The target is an ABM domain-containing protein from Actinomycetes, possibly a single domain of it.

Target sequence: MSDNATKARVVFQFTVPTARTEEFLRAYDQIRFEVAAGVPGHLLDQVCQSTGDPEQWLITSEWSSLAHFEEWERSQGHRDLVQPMRACMRNPKSQRYVVHKQTSKGEE

Starting nanobody binder, numbered sequentially along its chain: EVQLVESGGGLVQPGGSLRLSCAASGSISNFLIMAWYRQAPGKGRELVAGITRRGFIFYADSVKGRFTISRDNAKNTLYLQMNSLRPEDTAVYYCAFSRIDRSRGKFYTYWGQGTLVTVSS

Co-folded model of the target and the binder:
């Protein structure tokens, strides 16, 4: 039982030139379901575009634990799978968080 | 455990073609990604082409339009067709297959030993 595992949130911020937006989204579409189905500890991804700057993007993801994310991040499979998306990105920055508290609709 | 053996390298003139093969000792249908890398003397290893389990294909910019990756699941083999070869394509080419290692709960990558491609100028 892994009830003591603390979920992690990863936030990856970057820019994508407007001319490469379709290429970037196509690249994400090519791998999104492979990651969701195949990567241990992966819970969700969201690819988000800024409402104020169309070239500003983030990807946020949730993981069962930081260790799951770190093992995936270090893997050759990760390096290979993300390369087409990374080719479209500029100035990427990654931040990792431990989830201390979470509130969802309907919970008390 | 899977073993990978590359073949098809050799000496070729600029503008020529070669077809590389990567034969696996077992089924390739459960690998999440299969890729070709190359390493030229004095340079780091770089991705050349990849194909995912669902059949999505991607290439390094330097080889787009000249190289074609493909696979034959019945023969457990990954291919790289290299056309219009240039001296800068000279490198040792490696195949790399990645899948979940269920016993460790992470991706594991199997590498071949490499095959040398020399494009003489």
């Amino acid at each position: 039982m892994s009830d003591n595992a603390t979920k992690a949130r990863v936030v990856f911020q970057f820019t994508v030139p407007t001319a490469r937006t379709e290429e970037f989204l196509r690249a994400y579409d090519q791998i999104r379901f492979e990651v969701a189905a195949g990567v241990p500890g992966h819970l969700l991804d969201q690819v988000c575009q800024s409402t104020g700057d169309p070239e500003q993007w983030l990807i946020t993801s949730e993981w069962s634990s930081l260790a799951h994310f770190e093992e995936w991040e270090r893997s050759q499979g990760h390096r290979d799978l993300v390369q087409p998306m990374r080719a479209c990105m500029r100035n990427p920055k990654s931040q990792r968080y431990v989830v201390h508290k979470q509130t969802s609709k309907g919970e008390e | 455990e899977v073993q990978l053996v590359e073949s098809g390298g050799g000496l070729v003139q600029p503008g020529g073609s070669l077809r590389l093969s990567c034969a696996a000792s077992g089924s390739i249908s459960n690998f999440l990604i299969m890729a070709w890398y190359r390493q030229a003397p004095g340079k780091g290893r770089e991705l050349v082409a990849g194909i995912t389990r669902r059949g999505f294909i991607f290439y390094a910019d330097s080889v787009k339009g000249r190289f074609t990756i493909s696979r034959d699941n019945a023969k457990n083999t990954l291919y790289l067709q290299m056309n219009s070869l240039r001296p800068e394509d000279t490198a040792v080419y490696y195949c790399a297959f990645s899948r979940i290692d269920r016993s460790r709960g992470k991706f594991y990558t199997y590498w071949g030993q490499g095959t040398l491609v020399t494009v003489s100028s």

Every structure and binding effect described here is computed, not measured.

Suppose there is budget only for variants that improve binding. Does swapping the binder's Phe56 to Glu qualify?

Prediction: It doesn't; binding goes down. In CDR2, the second binding loop, Phe56 rests against the target's Gln30. With Glu, the binder has no reliable modelled position, perhaps because a charged side chain is a poor substitute for a broad, nonpolar ring. The starting design remains the current lead.

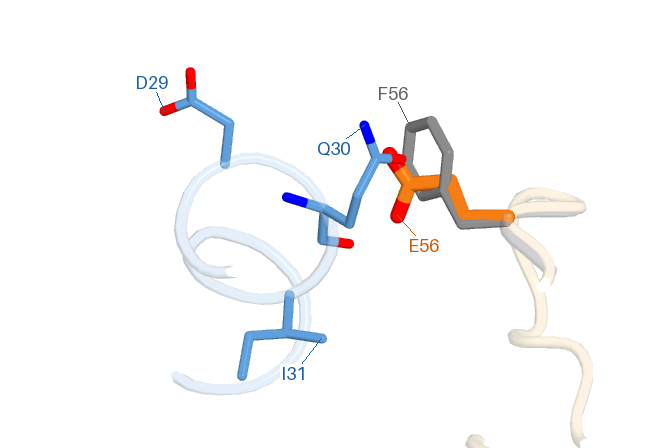
Phe56 to Glu near target Gln30, overlaid on the earlier pose, with the old side chain gray, the new one orange and target residues blue. Each close-up shows one of several predicted models, with close polar atoms joined by dashes; some don't hold up in repeat predictions, and the text doesn't count them.

What are Arg53 to Tyr and Ile100 to His likely to do to binding?

Prediction: Likely diminish it. Arg53 in CDR2 forms a salt bridge with target Glu34, and Ile100 in CDR3 touches target Pro40. Tyr lacks the positive charge and His is more polar than Ile, so either could be responsible. The variant's placement is uncertain.

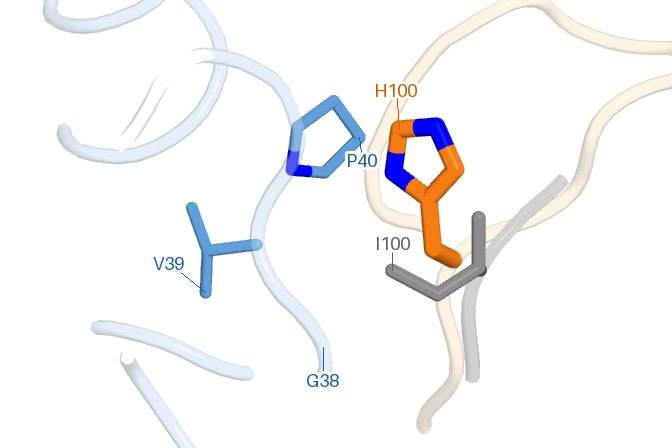
Ile100 to His, overlaid on the earlier pose beside target Gly38, Val39 and Pro40.

Is Phe58 to Val an upgrade over the current lead?

Prediction: No, it's a downgrade. Phe58 in CDR2 lies against Asp80 and Pro84 on a target helix. Aromatic rings pack well on proline, and the shorter Val may not reach it, though no dependable pose emerges to show this.

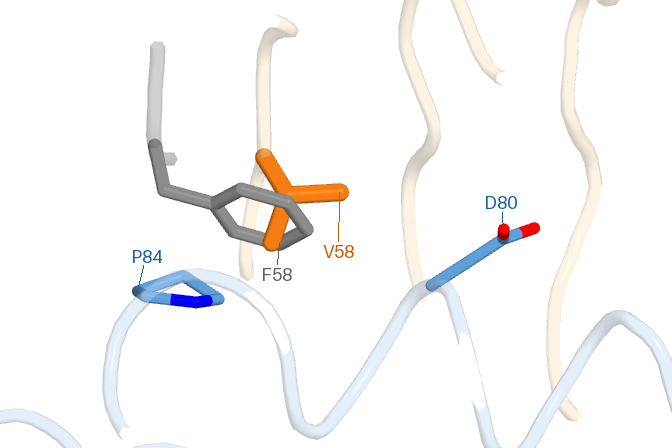
Phe58 to Val, with target Asp80 and Pro84.

Would Phe58 to Tyr hurt the binder's grip on the target?

Prediction: Yes, it would weaken binding. Tyr keeps the ring that meets target Asp80 and Pro84, adding only a hydroxyl, yet its pose is also uncertain. Taken with Val, this suggests that the site is particular about both size and polarity.

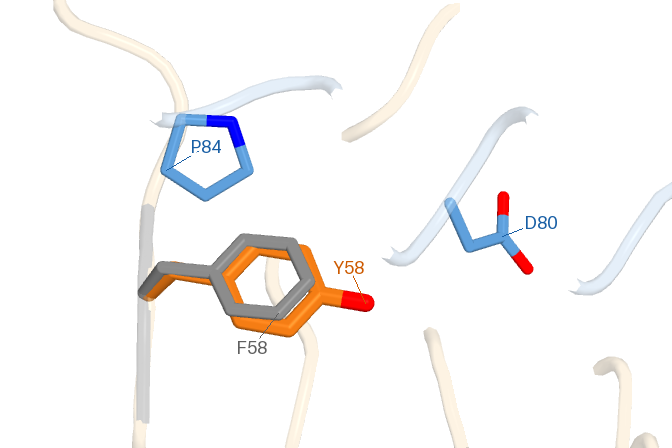
Phe58 to Tyr, overlaid on the earlier pose next to target Asp80 and Pro84.

Does pairing Arg54 to Gln with Phe107 to Ile earn a place in a budget reserved for better binders?

Prediction: It doesn't; binding drops. Arg54 in CDR2 packs against target Phe33 and Glu34, holding the latter through a salt bridge and a backbone hydrogen bond. Phe107 in CDR3 nestles against target Gly38, Val39 and Trp72. The variant gives up both a charge and a ring and has no clear placement, so the blame cannot be divided.

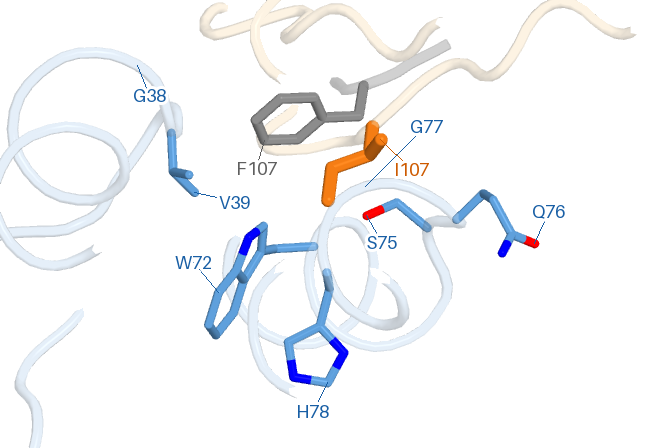
Phe107 to Ile, overlaid on the earlier pose near target Gly38, Val39 and Trp72.

How is binding likely to respond to Phe107 to Ile together with Thr109 to Val?

Prediction: It likely weakens. Thr109 in CDR3 touches target Gln76, and Val has a similar shape without the hydroxyl. The pose is again unresolved. Losing the Phe107 ring is a suspect in both this variant and the previous one, but that swap is not tested alone.

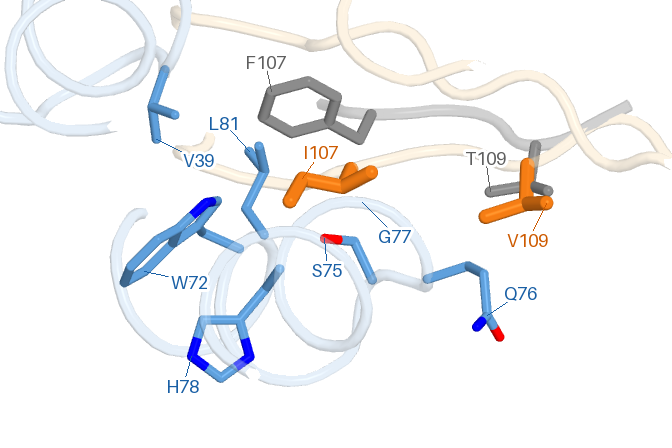
Phe107 to Ile and Thr109 to Val, overlaid on the earlier pose with target Val39, Trp72 and Gln76.

Do Gly105 to Val and Lys106 to Tyr upgrade the current lead?

Prediction: No, they downgrade it. In CDR3, Gly105 only grazes target Pro40, while Lys106 lies against the oppositely charged target Glu71. Val restricts a flexible backbone and Tyr removes the charge. Either might explain why the variant finds no settled position.

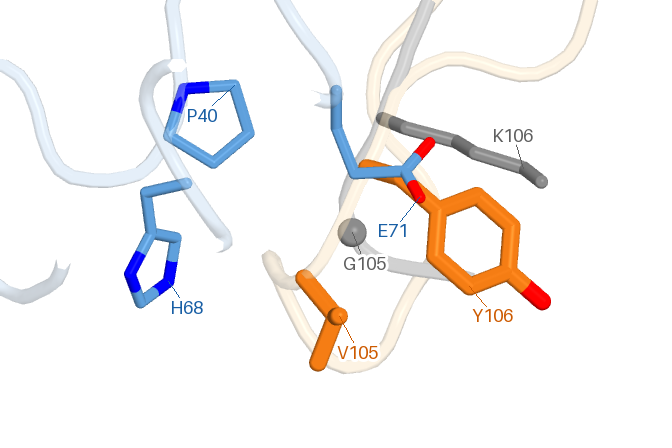
Gly105 to Val and Lys106 to Tyr, with target Pro40, His68 and Glu71.

Would Ile33 to Arg plus Phe107 to Tyr loosen the binder's hold?

Prediction: Yes, binding would weaken. Ile33 in CDR1 packs against target Asp80 and Leu81. Arg could in principle pair with the aspartate, but it may be too long for this spot, and Tyr adds a polar tip to the ring beside target Trp72. Without a trustworthy pose, both remain guesses.

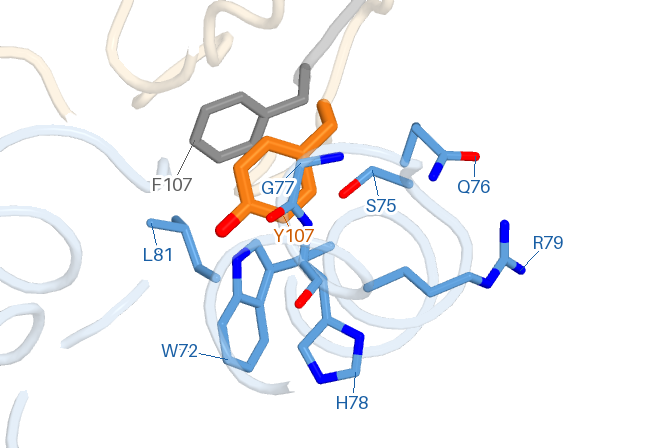
Phe107 to Tyr, overlaid on the earlier pose near target Trp72, Ser75 and Gln76.

If only gains in binding are worth paying for, do Ile33 to Val and Gly55 to Asp qualify?

Prediction: They qualify; binding goes up. Val33 keeps the contacts with target Asp80 and Leu81 using a smaller side chain. Position 55 in CDR2 makes no lasting contact as Gly or Asp. The contacts do not show which swap helps, and both are carried into the current lead.

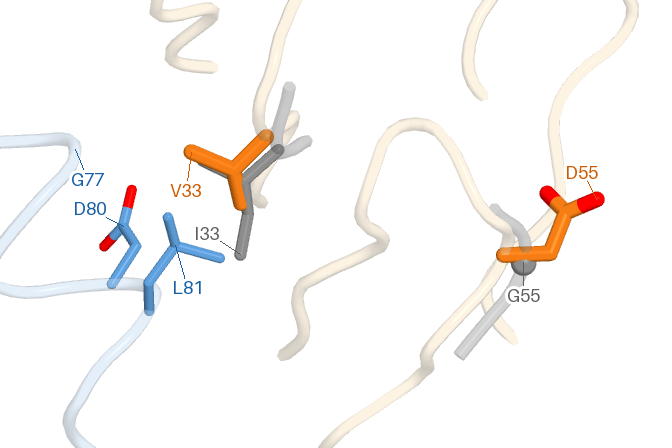
Ile33 to Val and Gly55 to Asp, with target Gly77, Asp80 and Leu81.

What is Leu32 to Arg likely to do to binding?

Prediction: Likely diminish it greatly. Leu32 in CDR1 touches target Glu34 and Leu81, and the Arg variant cannot be placed with confidence. A nearby acid does not guarantee a welcome for a positive charge: nonpolar packing against the target's leucine probably matters more.

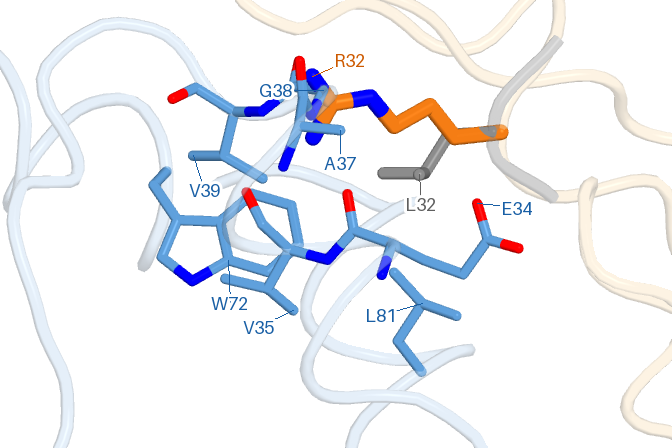
Leu32 to Arg, overlaid on the earlier pose among target Glu34, Trp72 and Leu81.

Is Lys106 to Tyr, on its own, an upgrade over the current lead?

Prediction: No, it's a downgrade. Tyr still touches target Glu71 but cannot offer the charge attraction that Lys can. Elsewhere, the binder's Phe56 loses contact with target Ile31, hinting at a shift in the overall fit.

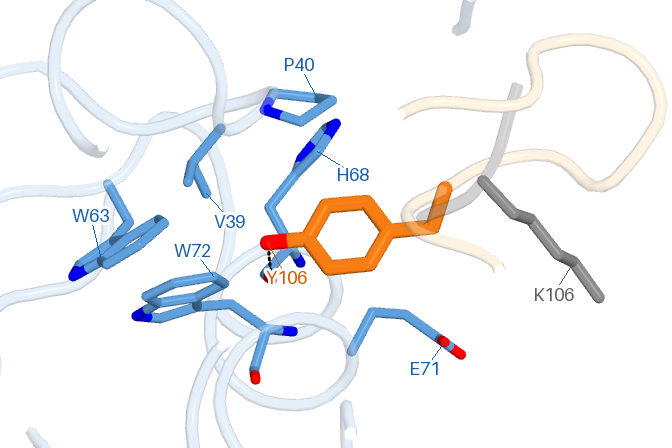
Lys106 to Tyr, with target Pro40, His68 and Glu71.

Would Leu32 to Trp with Arg54 to Ile hurt the binder's grip?

Prediction: Yes, it would weaken binding severely. Trp may crowd the space Leu32 occupies beside target Leu81, and Ile cannot form Arg54's salt bridge to target Glu34. No convincing pose is found, and the two effects cannot be separated.

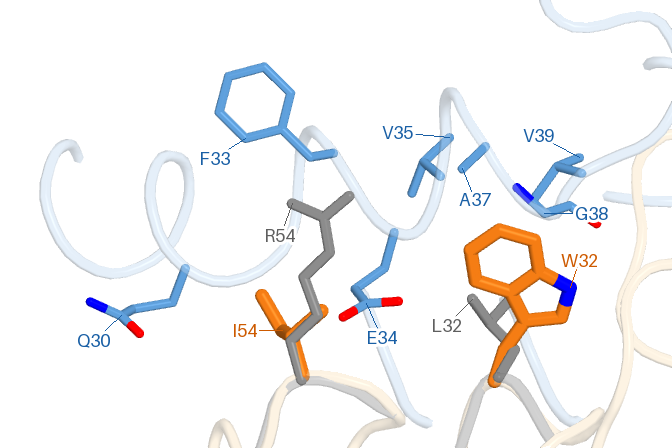
Leu32 to Trp and Arg54 to Ile, overlaid on the earlier pose near target Phe33 and Glu34.

On a budget that covers only improvements, do Phe56 to Trp and Ile100 to Val make the cut?

Prediction: They don't; binding falls sharply. In the current lead, Phe56 fits against target Gln30, Ile31 and Pro84, and Ile100 against target Pro40. The larger ring may not fit, or the shorter Val may fall short of the proline. The variant's position is too uncertain to tell.

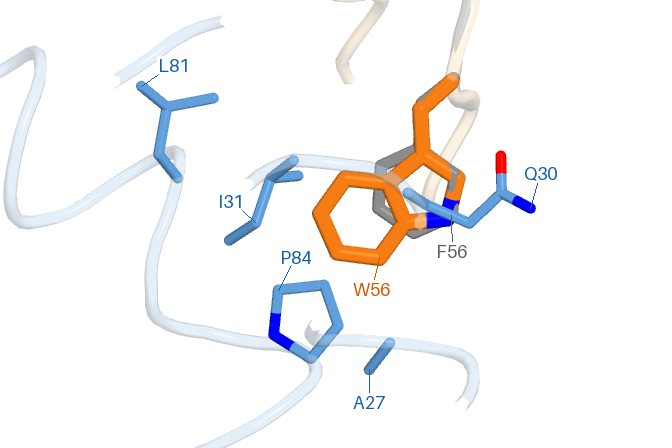
Phe56 to Trp, overlaid on the earlier pose beside target Gln30, Ile31 and Pro84.

What effect is Thr109 to Ser likely to have on binding?

Prediction: It likely enhances it. Ser keeps the contact with target Gln76 while shedding a methyl group. The binder's Ser98 and Arg102 gain hydrogen bonds to the target backbone at Gly77 and Ala37 respectively, and Phe107 reaches target Pro40, although Lys106 leaves target Glu71. The smaller side chain may let CDR3 settle more snugly. Ser109 joins the current lead.

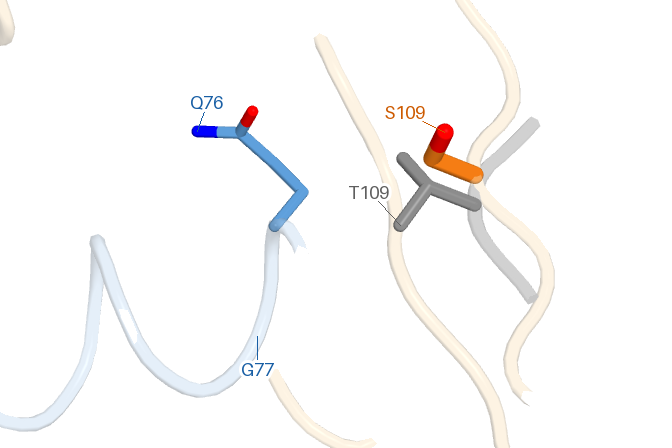
Thr109 to Ser, with target Gln76 and Gly77.

Is Ser29 to Ala a step up from the current lead?

Prediction: No, it's a sideways move. This CDR1 position has no steady contact with the target as either residue, so the hydroxyl seems to matter little. The current lead keeps Ser29.

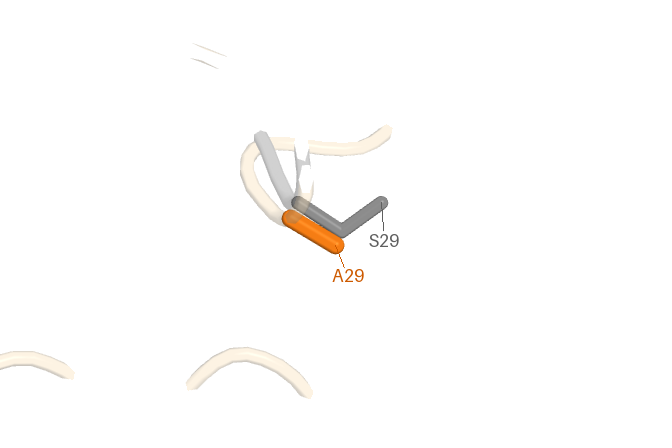
Ser29 to Ala, with no target residue close enough to draw.

Would Ile57 to Thr weaken the binder's hold on the target?

Prediction: No, it would improve it. Neither side chain engages the target consistently, so contacts do not explain the gain. An indirect effect on CDR2 is possible, since the position lies between the binder's Phe56 and Phe58. Thr57 is carried forward.

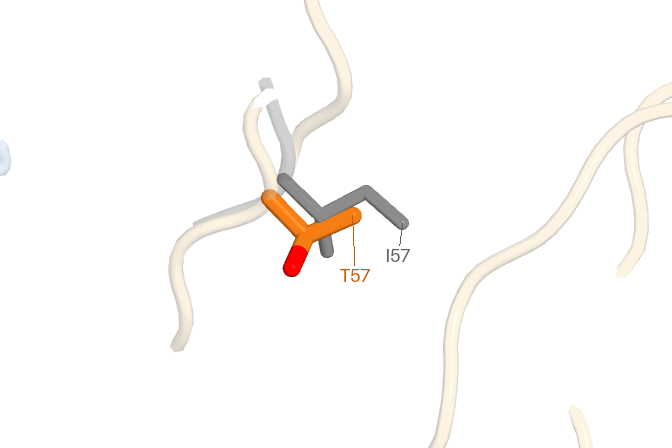
Ile57 to Thr, with no target residue near enough to show.

With funds only for tighter binders, do Phe31 to Met and Arg104 to Glu qualify?

Prediction: They qualify; binding rises. One swap replaces a CDR1 ring with a flexible chain, and the other reverses a charge in CDR3. Neither position holds a stable target contact before or after, leaving the cause unclear. Both enter the current lead.

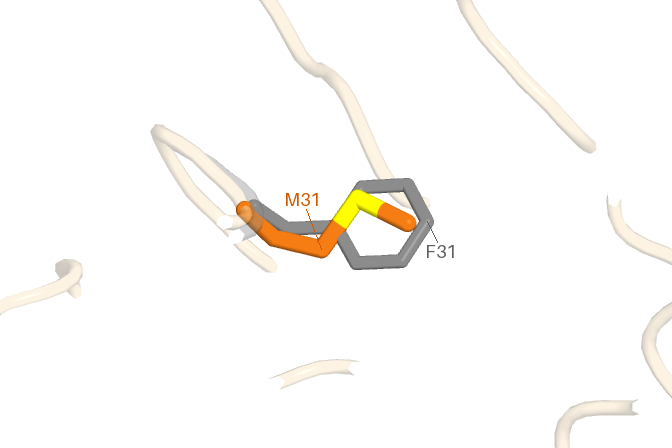
Phe31 to Met, with no target residue within drawing range.

What are Phe56 to Leu and Gly105 to Arg likely to do to binding?

Prediction: Likely diminish it a great deal. Leu56 keeps Phe56's contact with target Gln30 but loses target Pro84. Arg105 presses on target Pro40, which Gly only brushed, and hydrogen bonds to target His68. New contacts evidently do not ensure a gain; the lost ring or a less flexible CDR3 may outweigh them.

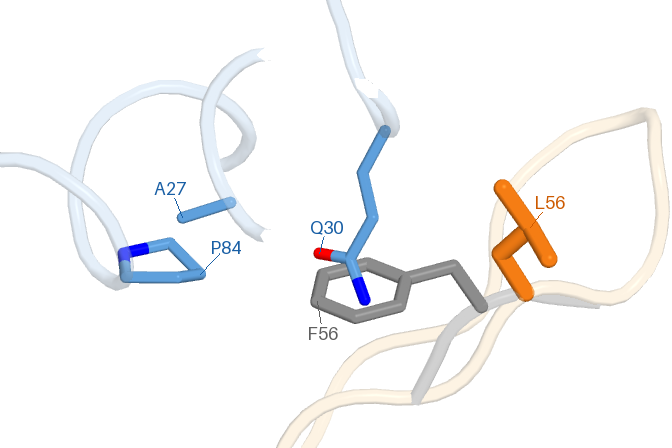
Phe56 to Leu, with target Ala27, Gln30 and Pro84.

Are Val33 to Leu and Gly105 to Ser an upgrade over the current lead?

Prediction: No, they are a large downgrade. Val33 touches target Gly77, Asp80 and Leu81, whereas Leu retains only Asp80. Ser105 now rests on target Pro40. The binder's Thr52 and Arg54 gain contacts around target Phe33 and Glu34, but Ser98 loses its hydrogen bond to target Gly77 and Ser109 leaves target Gln76. Either swap may be nudging the binder off that helix.

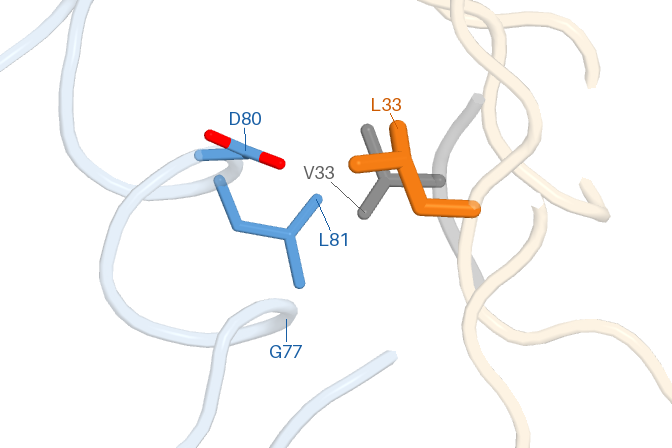
Val33 to Leu, with target Gly77, Asp80 and Leu81.

The best design overall carries Phe31 to Met, Ile33 to Val, Gly55 to Asp, Ile57 to Thr, Arg104 to Glu and Thr109 to Ser. It is predicted to bind far better than the start, with a confidently modelled interface.

Final sequence: EVQLVESGGGLVQPGGSLRLSCAASGSISNMLVMAWYRQAPGKGRELVAGITRRDFTFYADSVKGRFTISRDNAKNTLYLQMNSLRPEDTAVYYCAFSRIDRSEGKFYSYWGQGTLVTVSS

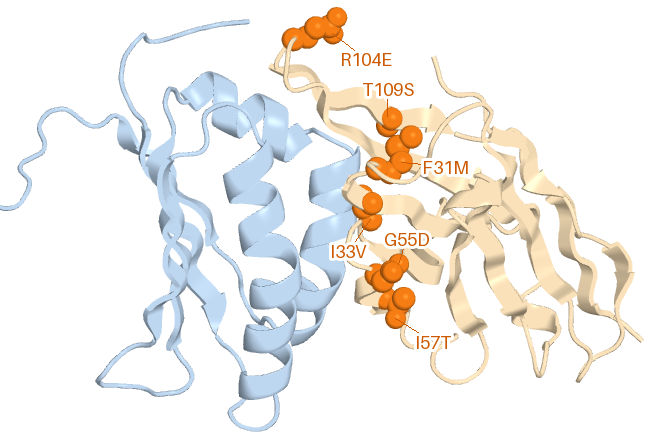
The whole final complex, with the target pale blue, the binder pale orange and side chains that differ from the start as orange spheres.

The predictions favor a close fit along the target helix from Gln76 to Pro84. On the binder, that means modest nonpolar side chains at Leu32 and Val33 against target Leu81, a small Ser109 beside target Gln76, and Ser98 hydrogen bonding to the backbone of target Gly77. The framework contributes too, although these positions are never varied: Tyr37 hydrogen bonds to target Gln76 and Asp80, Leu47 touches target Gln83, and Trp111 meets target Gln76.

Around that helix, the models favor phenylalanine at binder positions 56 and 58 against target Pro84, and the positive charges of Arg53 and Arg54 at target Glu34. The binder's Ile100 and Phe107 supply nonpolar cover for target Val39 and Pro40, with Phe107 also reaching target Trp72. Support for these arginines, Ile100 and Phe107 comes from contacts and paired swaps, so it is less direct.

The predictions argue against charge at binder positions 32 and 56, Val or Tyr at 58, and Tyr at 106. More tentatively, they discourage larger side chains at 32 and 33, or replacing Gly105. The predicted gains come from variants that keep the main contacts while trimming a side chain or changing residues that do not steadily touch the target.